The target is a type II toxin-antitoxin system RelE/ParE family toxin from Maricaulis.

Target sequence: MKRVRWSSRAGRDMTEAHDFIAQDDADAALRMILTVESATEYLLTYPSMGRQGRLKNTRELVIPHLPYLIVYRSASSEVEILRLLHTSRDRSK

Starting nanobody, numbered sequentially: QVQLVESGGGLVRPGGSLRLSCAASGSIFRIRLMGWYRQAPGKQRELVARIFSFGFILYADSVKGRFTISRDNAKNAVYLQMNSLKPEDTAVYYCNAITVVGGITSYWGQGTQVTVSS

Here is the predicted structure of the unmutated complex.
């Protein structure tokens, strides 16, 4: 059975995004995490729904209604979440 | 339709430890996260720690390295191990659970007092 797995880097990305939002709106920070988690569940059924990523063997899924995307890769046994990035133009570094 | 029962609060000297417990019952399969908040007199309730059903954990900066949240799926319980306690940790600690069925619904326990004092 396929599973979603979060890399250590993606976990840090999630914490940083949460803390940034929570400074002004704790409920919005919670909604962001839950929305991102829900989006990753769709990748178990539709692993190719994200666009081709900038790095080899990666894909990018823009999170609906949020200024975030996830970078992920899909394999036979798992979908691995590599990054959670703000959709600003400096996400490639 | 989620009930939360906290335990483990008490009076402890600075540097001491306490372990809080929260048992969940009811519609527990719908819980997306559980956690602990605290409220000191005259202050707003603040997040201490959260553990999501998918395993992600968040801590407030003020407790990182001193507090550890964990979950026991067999008991449908969440725990907060509090080490190196300081007087500023004095507060009522509340267990929280969140379900998402169409929308976000919060459930709260009644709270347990933690007092850190000489």
């Amino acid at each position: 059975m396929k599973r979603v797995r979060w890399s250590s880097r993606a976990g840090r990305d999630m914490t940083e995004a949460h803390d940034f939002i929570a400074q002004d709106d704790a409920d919005a920070a919670l909604r962001m995490i839950l929305t991102v988690e829900s989006a990753t569940e769709y990748l178990l059924t539709y692993p190719s729904m994200g666009r081709q990523g900038r790095l080899k063997n990666t894909r990018e899924l823009v999170i609906p209604h949020l200024p975030y995307l996830i970078v992920y890769r899909s394999a036979s046994s798992e979908v691995e979440i590599l990054r959670l990035l703000h959709t600003s133009r400096d996400r490639s570094k | 339709q989620v009930q939360l029962v906290e335990s483990g609060g008490g009076l402890v000297r600075p540097g001491g430890s306490l372990r809080l417990s929260c048992a969940a019952s009811g519609s527990i399969f719908r819980i997306r996260l559980m956690g602990w908040y605290r409220q000191a007199p005259g202050k707003q309730r603040e997040l201490v720690a959260r553990i999501f059903s998918f395993g992600f954990i968040l801590y407030a900066d003020s407790v990182k390295g001193r507090f550890t949240i964990s979950r026991d799926n067999a008991k449908n319980a969440v725990y907060l191990q509090m080490n190196s306690l300081k007087p500023e940790d004095t507060a009522v600690y509340y267990c929280n659970a969140i379900t998402v069925v169409g929308g976000i619904t919060s459930y709260w326990g009644q709270g347990t007092q933690v007092t850190v004092s000489s």

All structures and effects on binding described here are computed predictions, not measurements.

## Variant 1: Leu58 to His

The starting nanobody is the first template, the best design so far. Its CDR2 residue Leu58, which rests against target His18, becomes His. If tested, this variant should come out behind the template, which is kept. No reliable pose emerges, so the cause is uncertain.

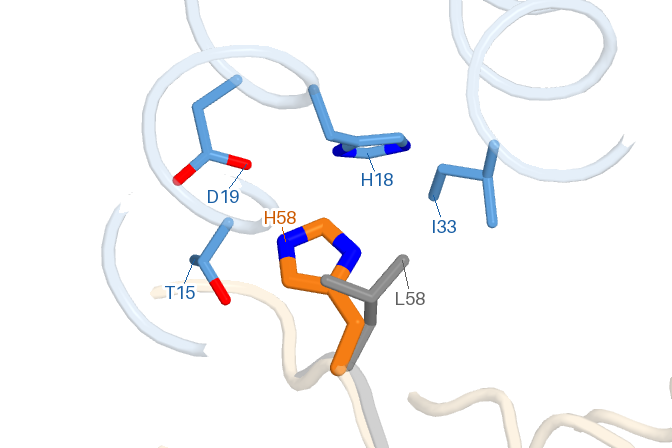
Leu58 to His, laid onto the template's pose, with the old side chain gray, the new one orange, and target Thr15, His18, Asp19 and Ile33 blue. Dashes in these pictures mark polar contacts in a single prediction; the text follows the consensus of the predictions, so the two can differ.

## Variant 2: Phe54 to Trp

Binder Phe54, in CDR2, touches target Trp6, Ile33 and Glu37. Modelling its replacement with Trp suggests essentially unchanged binding, and the template stays. Trp keeps the Ile33 and Glu37 contacts but loses Trp6, so a larger ring seems tolerated without benefit.

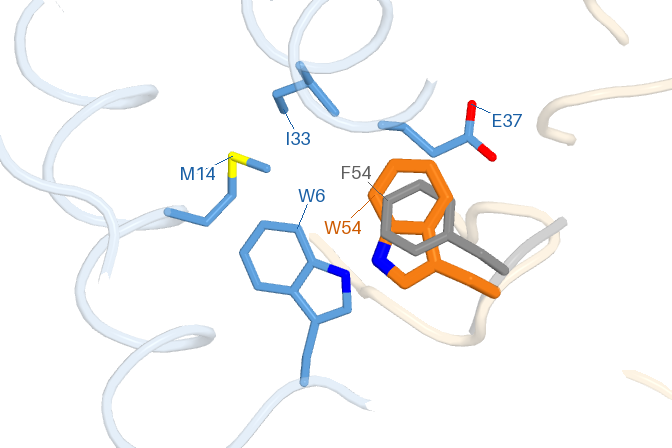
Phe54 to Trp, with target Trp6, Met14, Ile33 and Glu37.

## Variant 3: Arg32 to Ile, Ile104 to Met

Binder Arg32 (CDR1), which lies against target Leu34 and forms a salt bridge with Glu37, becomes Ile. Binder Ile104 (CDR3), touching target Arg31, becomes Met. In this model, the pair appears to leave the binder far worse at binding. The pose is uncertain. Losing the positive charge may matter, but neither replacement is tested alone.

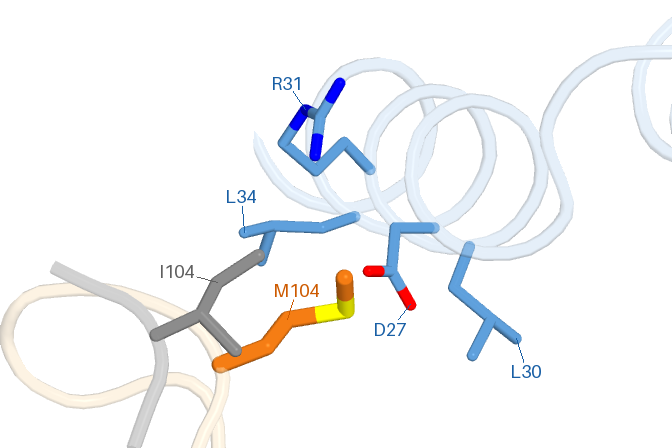
Ile104 to Met, with target Asp27, Leu30, Arg31 and Leu34.

## Variant 4: Leu58 to Asn

Binder Leu58, beside target His18, now becomes Asn. Where this replacement is made, predicted affinity slips. There is no dependable pose to inspect, though a short polar side chain may cover the histidine ring less well than leucine.

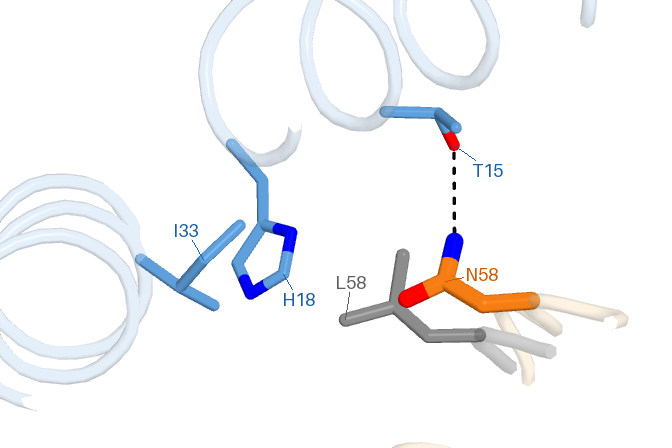
Leu58 to Asn, with target Thr15, His18 and Ile33.

## Variant 5: Leu33 to Ala, Gly102 to Arg

Binder Leu33 (CDR1), which grazes target Leu30 and Leu34, becomes Ala. Binder Gly102 (CDR3), with no lasting target contact, becomes Arg. It would seem that the pair leaves predicted affinity much higher, and this variant becomes the template. Neither new residue touches the target consistently, so the contacts do not explain the gain, and neither can be credited alone.

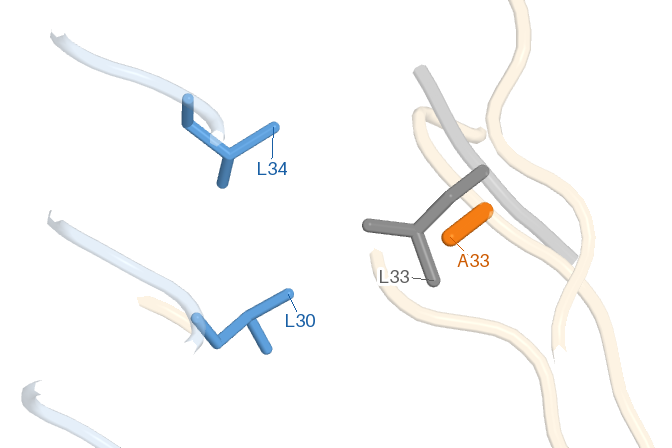
Leu33 to Ala, with target Leu30 and Leu34.

## Variant 6: Phe52 to Ile, Phe54 to Tyr

In CDR2, binder Phe52 covers target Leu30, Ile33 and Leu34, while binder Phe54 now meets target Ile33 and Glu37. They become Ile and Tyr, respectively. Against the new template, predicted binding is far weaker. The binder cannot be placed reliably, and this variant alone cannot apportion the loss.

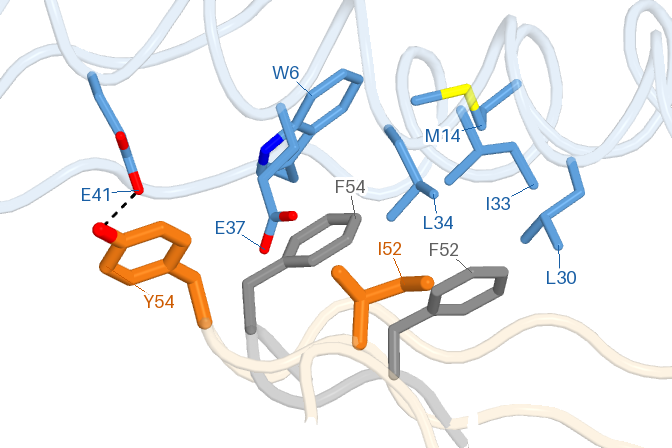
Phe52 to Ile and Phe54 to Tyr, with target residues including Leu30, Ile33, Leu34 and Glu37.

## Variant 7: Phe52 to Ile

Binder Phe52, over target Leu30, Ile33 and Leu34, becomes Ile on its own. If tested, this variant should fall far behind the template. Of the three contacts, only Ile33 remains. A compact, branched side chain apparently cannot span this hydrophobic helix face as the ring does.

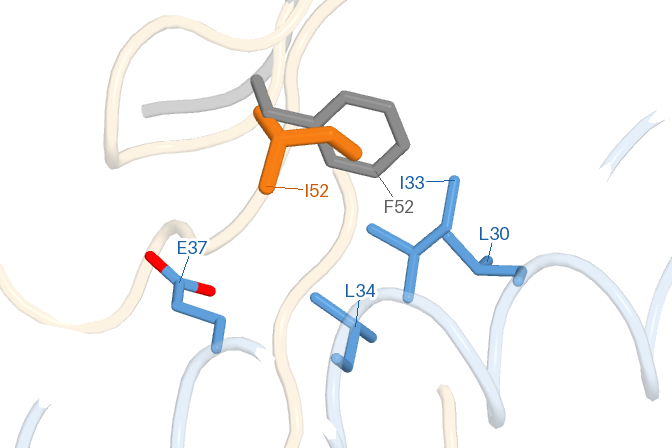
Phe52 to Ile, with target Leu30, Ile33, Leu34 and Glu37.

## Variant 8: Phe52 to Gly

Replacing binder Phe52 with Gly removes the side chain covering the same three target residues. Modelling suggests much poorer binding. No trustworthy pose results, plausibly because the hydrophobic patch loses its partner.

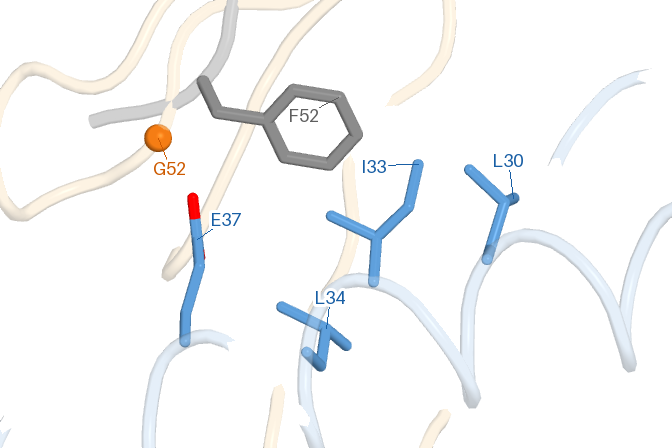
Phe52 to Gly, with target Leu30, Ile33, Leu34 and Glu37.

## Variant 9: Phe54 to Tyr

Binder Phe54, against target Ile33 and Glu37, becomes Tyr on its own. In this model, the binder appears far worse at binding. Tyr keeps Glu37 and hydrogen-bonds to target Glu41, but leaves Ile33. The hydroxyl may draw the ring toward polar partners at the expense of hydrophobic packing.

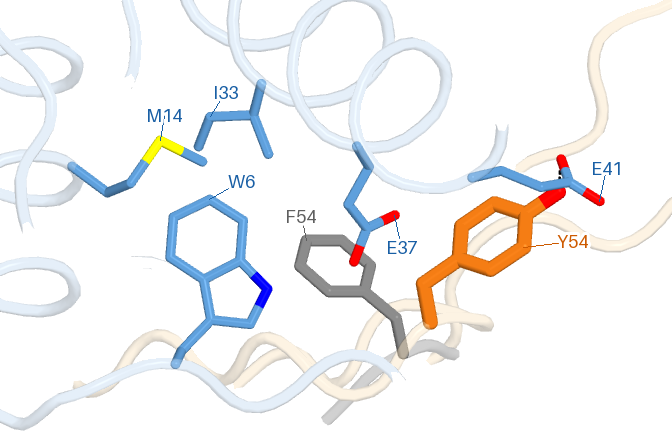
Phe54 to Tyr, with target Trp6, Met14, Ile33, Glu37 and Glu41.

## Variant 10: Leu58 to Arg

Binder Leu58, which touches target Thr15 and His18 in this template, becomes Arg. With this replacement, predicted affinity is preserved, and the template stays. Arg lies along His18 and forms a salt bridge with target Asp19, which may offset the lost Thr15 contact.

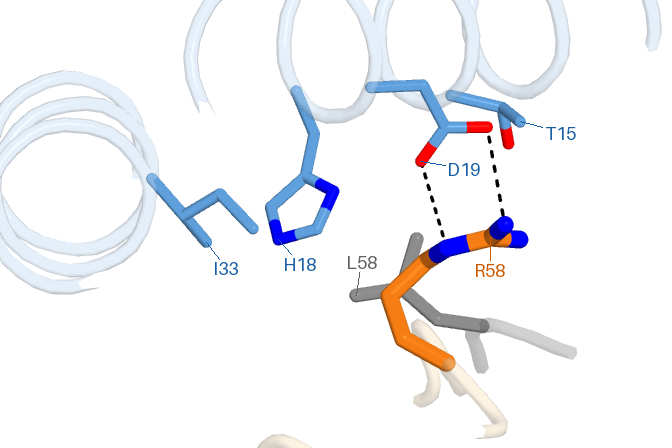
Leu58 to Arg, with target Thr15, His18, Asp19 and Ile33.

## Variant 11: Leu58 to Tyr

Binder Leu58, against target Thr15 and His18, becomes Tyr. This would seem to leave predicted affinity lower. Like Arg, Tyr reaches target His18 and Asp19 and gives up Thr15, but it offers no salt bridge, which may explain the difference.

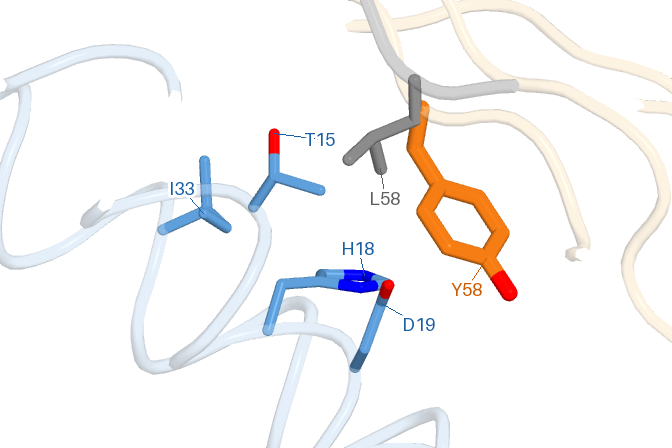
Leu58 to Tyr, with target Thr15, His18, Asp19 and Ile33.

## Variant 12: Phe56 to Trp

Binder Phe56 (CDR2), nestled among target Gly11, Met14, Thr15 and Ile33, becomes Trp. Compared with the template, predicted binding is weaker. Trp gains target His18 and a hydrogen bond to Thr15 but loses Gly11. The larger ring may fit poorly in the space beside that glycine.

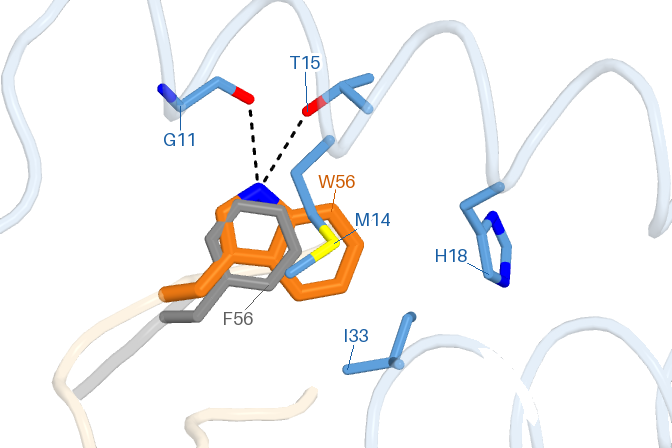
Phe56 to Trp, with target Gly11, Met14, Thr15, His18 and Ile33.

## Variant 13: Phe52 to Leu, Ile57 to Leu

Two CDR2 residues become Leu: Phe52, which covers target Leu30, Ile33 and Leu34, and Ile57, which brushes target Thr15. If tested, the pair should come out far behind the template. Leu52 retains only target Ile33, Leu57 makes no stable contact, and binder Phe54 and Phe56 both lose Ile33. Variants 7 and 8 point toward position 52, although the two effects are not separated here.

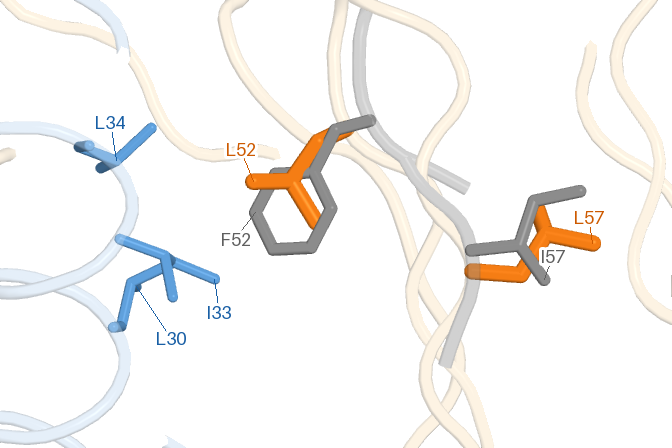
Phe52 to Leu and Ile57 to Leu, with target Leu30, Ile33 and Leu34.

## Variant 14: Arg32 to Lys

Binder Arg32, touching target Leu34 and paired with Glu37, becomes Lys. Modelling suggests better binding, and this variant becomes the template. Lys keeps the positive charge but only skims those two residues, so the contacts leave the gain unexplained.

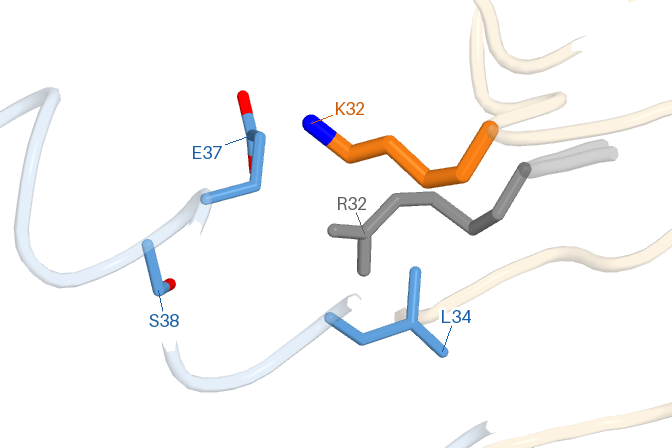
Arg32 to Lys, with target Leu34, Glu37 and Ser38.

## Variant 15: Arg50 to Val

Binder Arg50 (CDR2), in only light contact with target Leu30, becomes Val. In this model, the replacement appears to leave binding far worse. Val makes no persistent target contact, binder Phe54 loses target Trp6, and binder Leu58 gains target Ile33. These changes suggest that Arg50 helps position its neighbors.

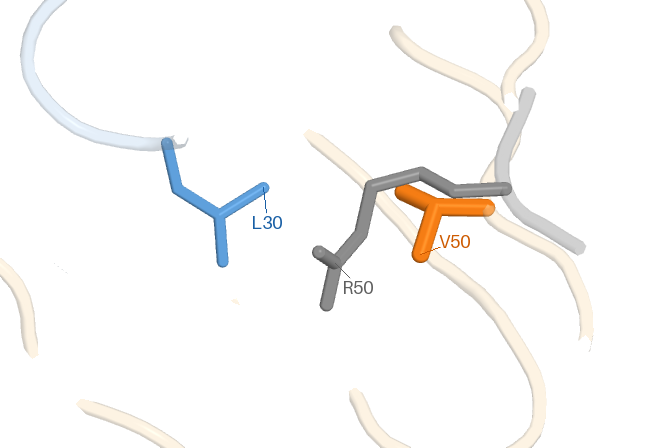
Arg50 to Val, with target Leu30.

## Variant 16: Phe56 to Leu

Binder Phe56, among target Gly11, Met14, Thr15 and Ile33, becomes Leu. Where this replacement is made, predicted affinity climbs, giving a new template. Leu releases Thr15 but holds the other three. Together with the Trp result, this suggests that the site suits a smaller hydrophobic side chain.

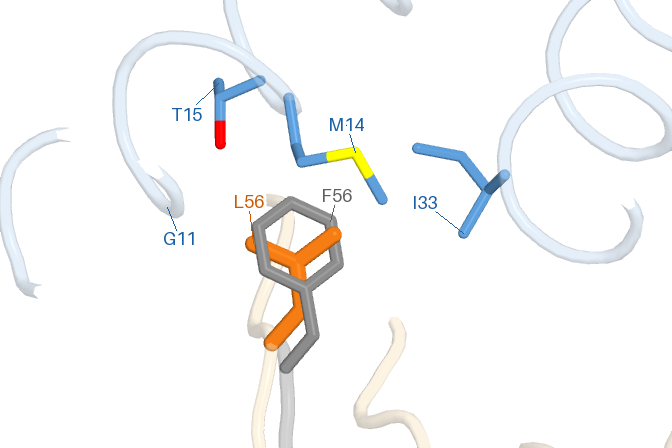
Phe56 to Leu, with target Gly11, Met14, Thr15 and Ile33.

## Variant 17: Phe52 to Val

Binder Phe52, still spanning target Leu30, Ile33 and Leu34, becomes Val. It would seem that this leaves predicted affinity much lower. Val merely grazes Ile33, and binder Lys32 loses the salt bridge it makes with target Glu41 in the current template. Again, an aliphatic side chain seems to lack the ring's reach.

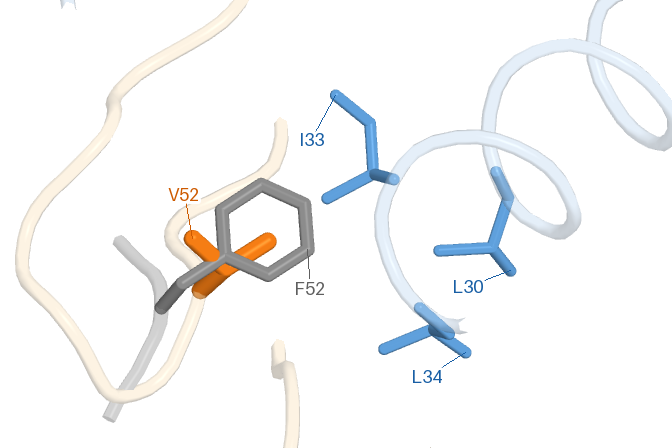
Phe52 to Val, with target Leu30, Ile33 and Leu34.

## Variant 18: Arg50 to Gly

Binder Arg50, now resting on target Leu30, becomes Gly. Against the template, predicted binding is far weaker. Gly has no stable target contact, and the pose shifts. Binder Leu47, Leu56 and Leu58 gain target His18, Trp6 and Met14, respectively, but binder Phe52 loses target Leu30, and binder Phe54 loses target Met14 and Ile33. This again suggests that Arg50 helps seat the aromatic rings.

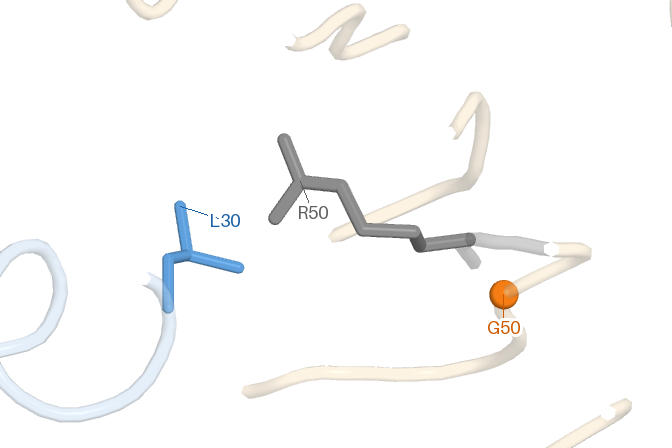
Arg50 to Gly, with target Leu30.

## Variant 19: Phe54 to Leu

Binder Phe54, now contacting target Trp6, Met14, Ile33 and Glu37, becomes Leu. If tested, this variant should land far behind the template. Leu touches only target Glu37 and Glu41. Binder Phe52 gains target Glu37, while binder Leu56 and Ile98 lose target Gly11 and Leu30, respectively. Leu probably cannot fill the hydrophobic site that the ring occupies.

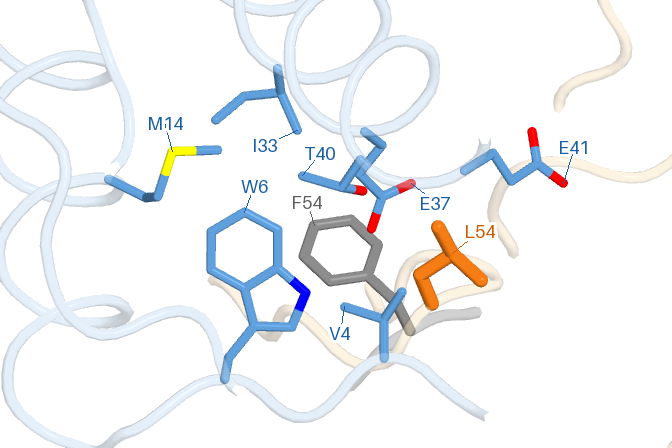
Phe54 to Leu, with target residues including Trp6, Met14, Ile33, Glu37 and Glu41.

## What the target wants from a binder

The best design is variant 16, which carries Arg32 to Lys, Leu33 to Ala, Phe56 to Leu and Gly102 to Arg. It is predicted to bind far better than the starting nanobody, with a confidently modelled interface.

Final sequence: QVQLVESGGGLVRPGGSLRLSCAASGSIFRIKAMGWYRQAPGKQRELVARIFSFGLILYADSVKGRFTISRDNAKNAVYLQMNSLKPEDTAVYYCNAITVVRGITSYWGQGTQVTVSS

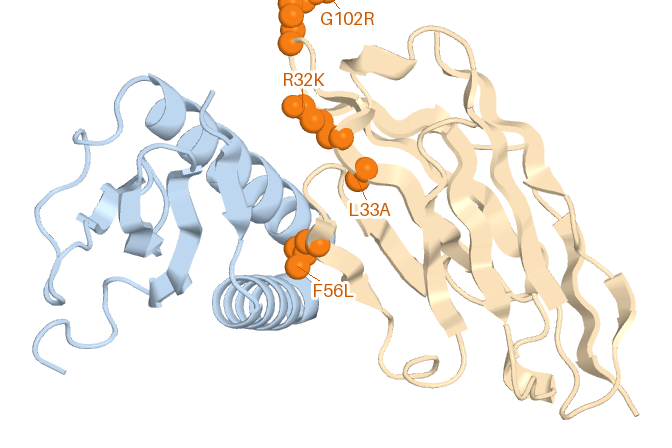
The final complex, with the target pale blue, the binder pale orange and the side chains that differ from the start as orange spheres.

The predictions favor a binder whose CDR2 covers the hydrophobic faces of the target's helices. That means Phe52 across target Leu30, Ile33 and Leu34; Phe54, or Trp in the starting context, against target Ile33 and Glu37; and the smaller Leu56 beside target Gly11 and Met14. Binder Arg50, at target Leu30, matters more than its modest contact suggests. Binder position 58 accepts Leu or Arg against target His18.

Outside CDR2, the predictions favor binder Lys32 near target Glu41, and binder Ala33 and Arg102 taken together. Binder Ile98 touches target Leu30, and binder Ile104 meets target Arg31 and Leu34, though neither position is varied alone.

They disfavor Gly or aliphatic residues at binder position 52, Tyr or Leu at 54, Trp at 56, small residues at 50, and His, Asn or Tyr at 58. At both 54 and 56, a new hydrogen bond appears not to repay the loss of well-fitted packing.